The site on this ANTAR domain-containing protein from Blastococcus posed a problem of mixed chemistry. Acidic and basic side chains lay close together along its helices and an adjoining loop, interspersed with amides and hydrophobic residues. A binder had to complement both kinds of charge while covering the nonpolar surface between them.

The target sequence was: MIRPPSGDPSSTPRTGVEDVPVLDGAPHVFLPAEVTRLRGELAAAIEHTTNLEAALATNRRIGMAIGILMATRKIAEDVAFEALRDASMQRNEKLRDVAEDVIHTGTLE

The starting antibody Fv, numbered sequentially along each chain, was: VH: QVQLQQSGPELVRPGVSVKISCKGSGYTFEKFWMHWVKQSHAESLEWIGVINPRNGSANYNQKFKDKATMTVDISSSTAYLELARLTSEDSAIYYCARDDGLLDGFAYWGQGTLVTVSS VL: DIVMTQTPKFLLVSAGDKVTITCKASQSIRAYFTWYQQKPGQSPKLLIYYENIRHTGVPDRFTGSGYGTDFTFTISTVQAEDLAVYFCQQDYQQPDTFGGGTKVEIK

Every structure and every effect on binding described here was predicted, not measured. Each candidate was built on, and compared with, the best design up to that point, called the template.

In the starting model, heavy Lys31 and Arg54 formed salt bridges with the target's Glu82 and Asp86, respectively. Heavy Trp33 covered target Met89 and the Asn92–Lys94 loop, and heavy Asn52 hydrogen-bonded to Asn92 and the Met89 backbone. Light Asp91 paired with target Lys94 and Arg96, and heavy Asp104 also engaged Arg96.

Heavy W33D + N52S + S57A was computed to be unfavorable. All three positions had faced the target's Asn92, and no reliable binding mode remained. Replacing an aromatic ring with a carboxylate near target Glu93, while shortening a hydrogen-bonding amide, plausibly weakened this patch.

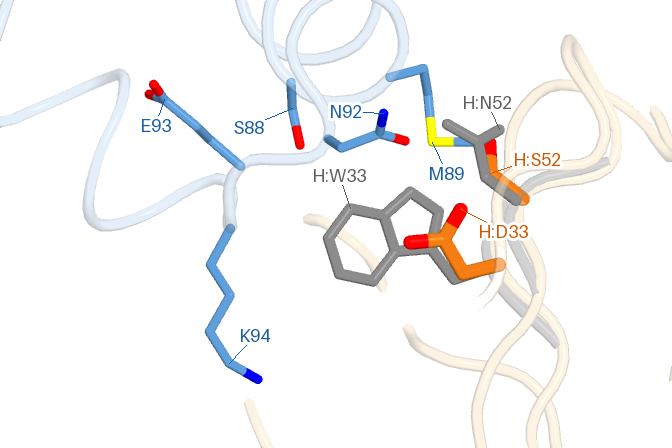
Heavy W33D + N52S overlaid on the template pose near target Met89, Asn92 and Glu93, with old side chains gray, new ones orange and target residues blue. The close-ups each come from a single predicted structure, whose polar contacts are dashed; the text counts only contacts that most of the models share.

Heavy W33F + R54F + G101T left computed binding essentially unchanged. Heavy Phe33 still covered the target's Met89 and Asn92, Phe54 lay against Met89 and Gln90, and Thr101 reached Leu95. Nonpolar contact may have offset the lost Asp86 salt bridge, but the template was retained.

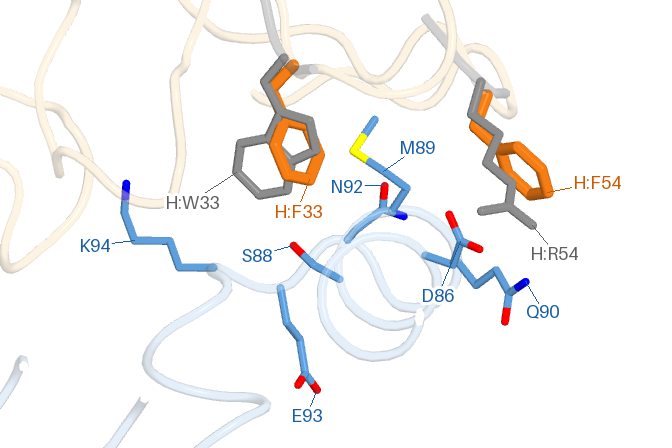
Heavy W33F + R54F beside target Asp86, Met89, Gln90 and Asn92.

With heavy K31V + N52W + R54S and light N52M, computed binding went down sharply, and the complex could not be modelled with confidence. The heavy edits removed the partners of target Glu82 and Asp86 and put a bulky indole where an amide had bonded to Asn92. Light Asn52 had made no steady contact.

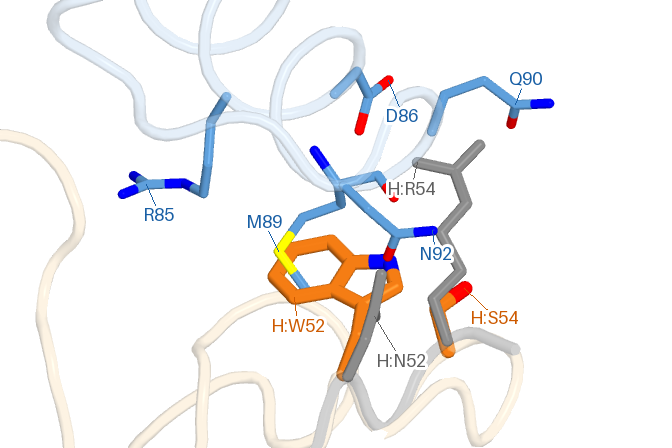
Heavy N52W + R54S overlaid on the template pose near target Asp86, Met89 and Asn92.

Heavy K31L with light Y32Q + D91K was computed to be strongly unfavorable and gave no dependable pose. Target Glu82 lost its lysine partner and Arg96 its neighboring aromatic ring. Reversing the charge at light position 91 probably also introduced repulsion from the target's Lys94 and Arg96.

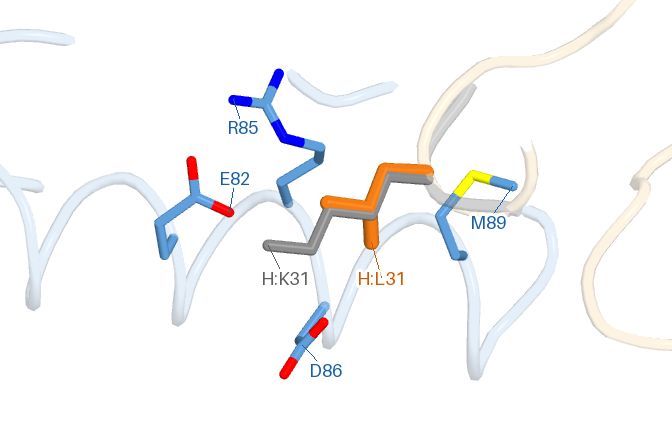
Heavy K31L overlaid on the template pose near target Glu82 and Arg85.

Heavy E30T + F32N + W33F raised computed binding and became the template. In the heavy chain, Phe33 covered target Met89, Asn92 and Glu93, Asn32 only grazed the Arg85 on which phenylalanine had rested, and Thr30 remained peripheral. The pose shifted, pressing heavy Asp104 against target Arg96 but bringing heavy Lys31 near the like-charged Arg85. The smaller side chains may have allowed better seating, although no single edit could be credited.

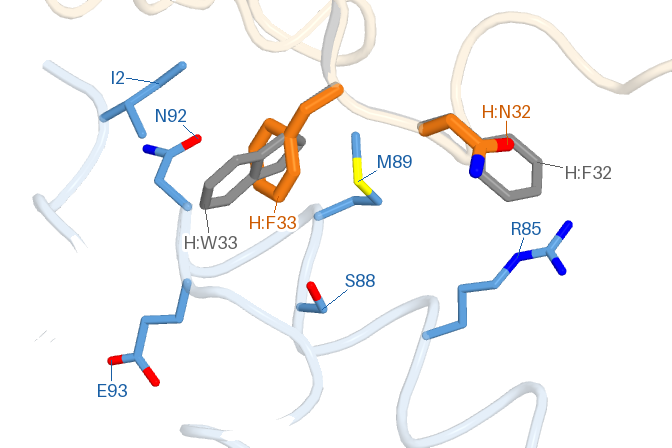
Heavy W33F + F32N near target Arg85, Met89 and Asn92, with the old binder overlaid on the new pose.

Heavy G101T with light Y92F + Q94D was computed to be neutral and was not kept. Heavy Thr101 met the target's Arg85, which gained hydrogen bonds from heavy Asn32 and the Lys31 backbone, while heavy Asp104 fitted less closely against target Arg96. These changes may have cancelled; the edited light residues made little or no contact.

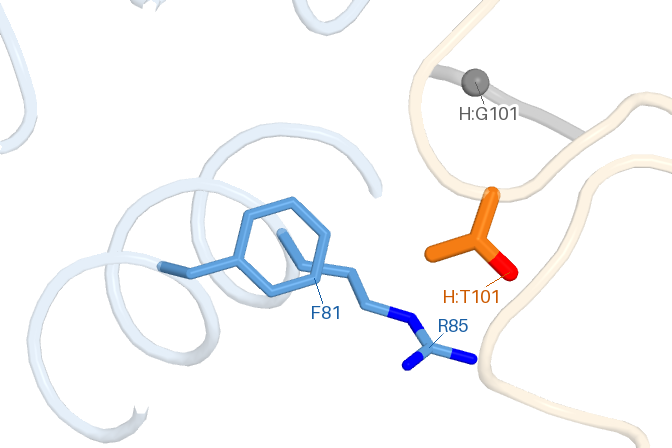
Heavy G101T near target Phe81 and Arg85, with the old binder overlaid on the new pose.

Computed binding went down with heavy T30R + N32I + R54P. Positions 30 and 32 stayed marginal, while proline kept contact with target Met89 but lost Asp86 and Gln90. Since phenylalanine had been tolerated here, proline's short reach or rigid backbone seemed a likelier cause than the missing charge.

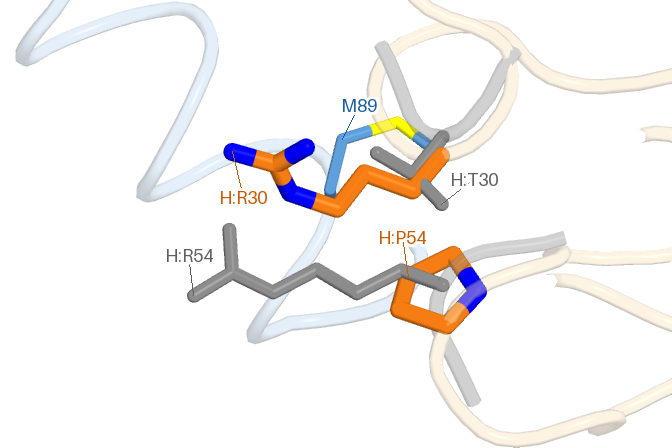
Heavy R54P + T30R near target Met89, with the old binder overlaid on the new pose.

Heavy I51M + N52S + N59L with light Y50S lowered computed binding greatly, leaving the orientation uncertain. Heavy positions 51 and 59 had lacked steady contacts, so suspicion fell on the two serines. One replaced the amide bonded to target Met89 and Asn92, and the other the ring resting on target Thr58.

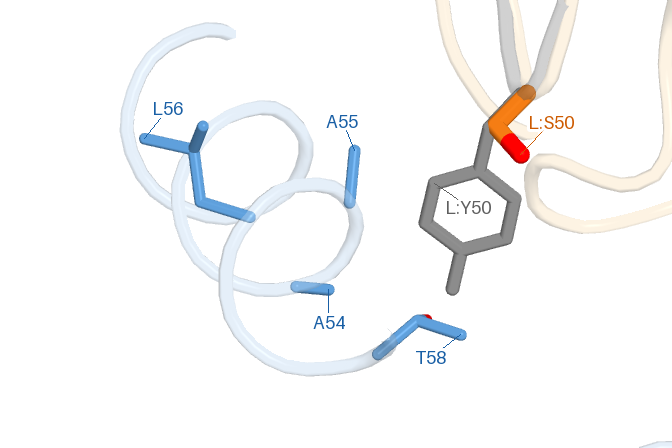
Light Y50S overlaid on the template pose near target Ala55 and Thr58.

For heavy K31L + F33Y + G101M, the computed effect was strongly unfavorable, and no credible pose emerged. Leucine could not preserve the salt bridge to target Glu82. An added hydroxyl by the target's Asn92 loop, or a methionine where glycine had skirted Leu95, might also have crowded the interface.

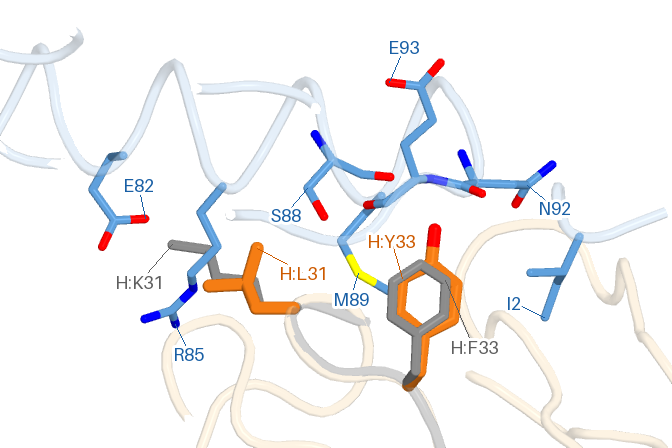
Heavy F33Y + K31L overlaid on the template pose near target Glu82, Met89 and Asn92.

Heavy T30L + F33W + N59I was computed to be unfavorable. Tryptophan covered the same target residues as phenylalanine, and the other edits added no contacts. Heavy Lys31 drew away from target Arg85 and heavy Asp104 loosened against Arg96, suggesting that the larger ring altered the seating without adding coverage.

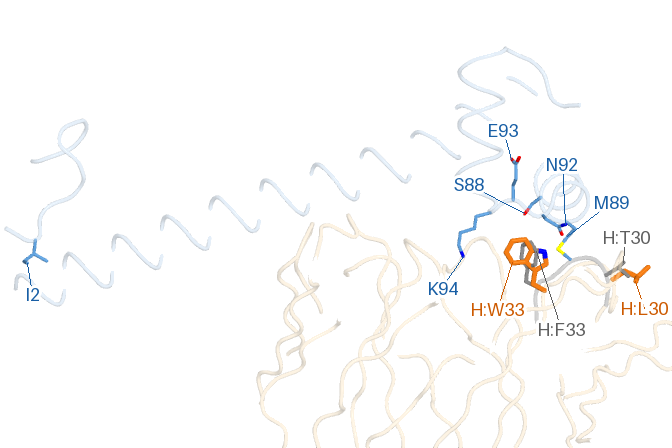
Heavy F33W + T30L beside target Met89, Asn92 and Glu93.

Heavy L102V with light Y32F + E51A was computed to be favorable and became the template. As the pose shifted, heavy position 102 moved from the target's Ile62 and Leu95 to Ala55 and Phe81, an equally nonpolar surface. Light Phe32 still rested on target Arg96, so this contact did not need the hydroxyl. Light E51A removed a carboxylate that had brushed target Asn51 and Ala55, possibly sparing the cost of desolvating it.

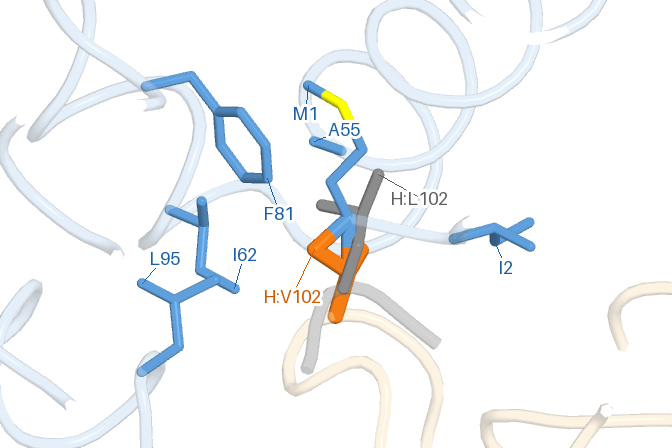
Heavy L102V among target Ala55, Ile62, Phe81 and Leu95, with the old binder overlaid on the new pose.

Heavy N32A + N52T + D100M with light T56Y sent computed binding far down. Heavy Thr52 still bonded to the target's Asn92 but no longer to the Met89 backbone, and the other edited residues made faint contact at most. Heavy Lys31, Phe33 and Arg54 slipped from target Arg85, Glu93 and Gln90, respectively, suggesting that the lost backbone bond had helped align the heavy loops.

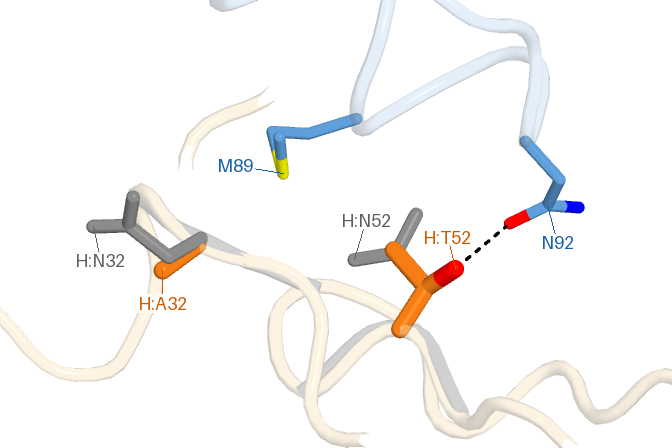
Heavy N52T + N32A near target Met89 and Asn92, with the old binder overlaid on the new pose.

With heavy R98Y + D100E + L103H and light F32W, computed binding fell. The tryptophan reached target Thr58 as well as Arg96, whereas the edited heavy residues had no steady contacts. A template salt bridge between heavy Asp99 and target Lys94 disappeared, but the contacts did not clearly explain the decline.

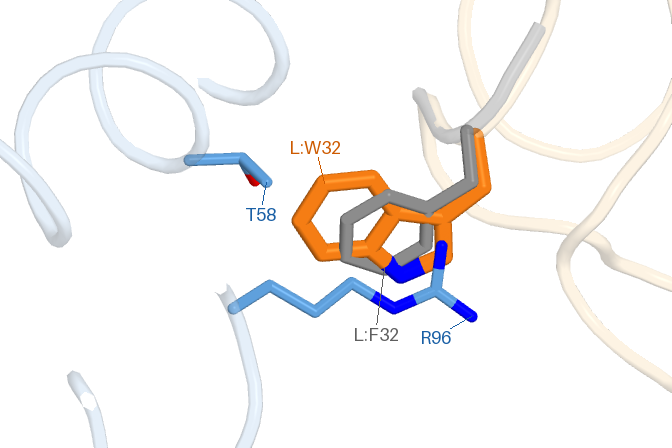
Light F32W near target Thr58 and Arg96, with the old binder overlaid on the new pose.

Heavy N32D + N52K with light D91S was computed to be highly unfavorable, with no trustworthy arrangement of the complex. Serine could not form the salt bridges to target Lys94 and Arg96, and lysine was probably too long to reproduce the hydrogen bonds of heavy Asn52.

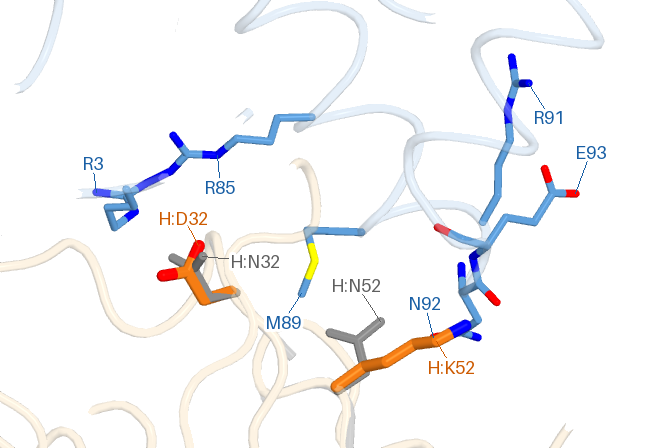
Heavy N52K + N32D overlaid on the template pose near target Arg85, Met89 and Asn92.

Heavy Y27W + R98H + V102M made no appreciable difference to computed binding and was set aside. The methionine spanned target Ile62, Phe81 and Leu95, while the other edited residues stayed clear of the target. The light chain gained contacts and heavy Asp99 lost its bridge to target Lys94, so broader coverage brought no net benefit.

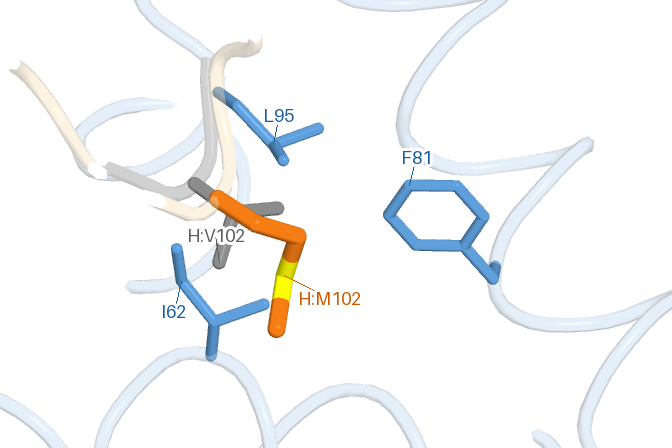
Heavy V102M among target Ile62, Phe81 and Leu95, with the old binder overlaid on the new pose.

Computed binding went up with heavy R54F and light A31D + Q94D + P95V, which became the template. Heavy Phe54 lay against target Met89 and Gln90, and heavy Lys31 took over the salt bridge to Asp86. Light Asp91 gained a backbone hydrogen bond to target Lys94, although heavy Asp99 lost its bridge there. The edited light residues made no steady contact, but could have acted through loop shape or added negative charge.

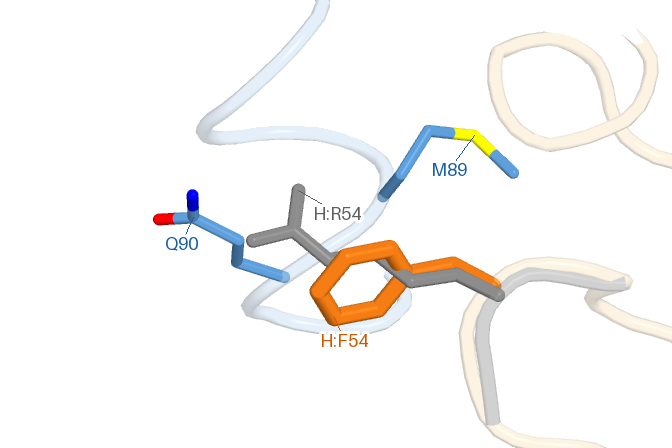
Heavy R54F near target Met89 and Gln90, with the old binder overlaid on the new pose.

Heavy F33W + G101T + V102I with light F32Y was computed to be unfavorable. Heavy Trp33 extended to target Lys94, Thr101 met Arg85, and Ile102 spread from Phe81 to Asn51, Ala54, Ala55 and Leu95. Light Tyr32 added a hydrogen bond to target Asp97. These richer contacts did not account for the loss, though extra bulk may have strained the fit.

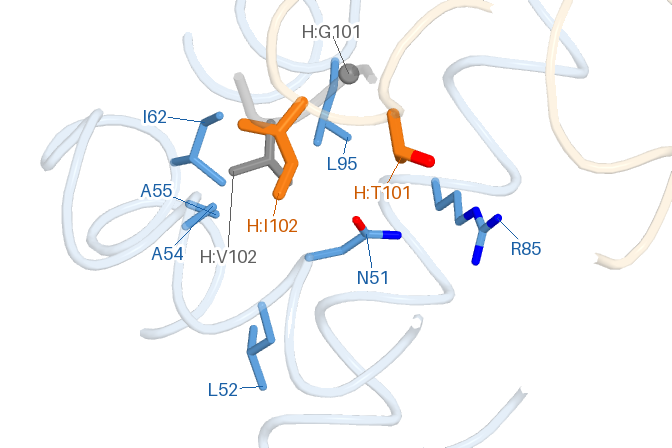
Heavy V102I + G101T near target Ala55, Arg85 and Leu95.

The best design overall carried heavy E30T + F32N + W33F + R54F + L102V and light A31D + Y32F + E51A + Q94D + P95V. Its computed binding was far above that of the starting antibody, although the modelled interface was only moderately confident.

Its sequence was: VH: QVQLQQSGPELVRPGVSVKISCKGSGYTFTKNFMHWVKQSHAESLEWIGVINPFNGSANYNQKFKDKATMTVDISSSTAYLELARLTSEDSAIYYCARDDGVLDGFAYWGQGTLVTVSS VL: DIVMTQTPKFLLVSAGDKVTITCKASQSIRDFFTWYQQKPGQSPKLLIYYANIRHTGVPDRFTGSGYGTDFTFTISTVQAEDLAVYFCQQDYQDVDTFGGGTKVEIK

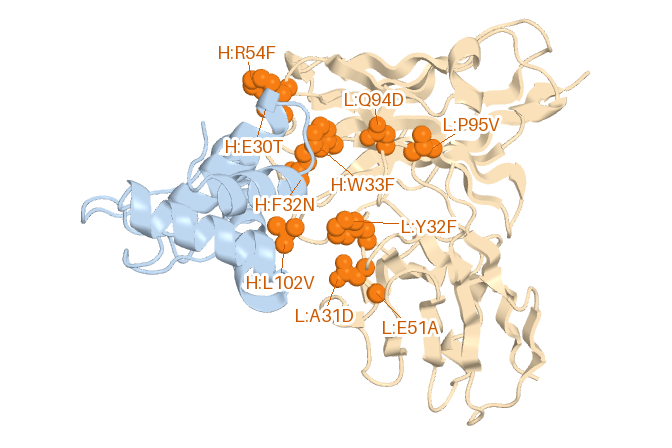
The final complex, with the target pale blue, the binder pale orange and side chains differing from the start shown as orange spheres.

Because edits always came in groups, the preferences of this target remained inferences. The predictions favored three polar anchors: heavy Lys31 against target Glu82 and Asp86, heavy Asn52 bonded to target Asn92 and the Met89 backbone, and light Asp91 between target Lys94 and Arg96, supported at Arg96 by heavy Asp104. Every candidate that replaced one of the three was computed to be unfavorable. Heavy Asn32 and Ser57 supplied further hydrogen bonds to target Arg85 and Asn92, respectively.

Around these anchors, the predictions favored moderately sized nonpolar side chains: phenylalanine at heavy 33 and 54 around target Met89, phenylalanine at light 32 against target Arg96, and valine, or comparably methionine, at heavy 102 by target Phe81. They argued against neutralizing or reversing the anchoring charges, resizing the heavy 52 amide, placing serine or proline at heavy 54, and enlarging the rings at heavy 33 or light 32 merely to touch more of the target.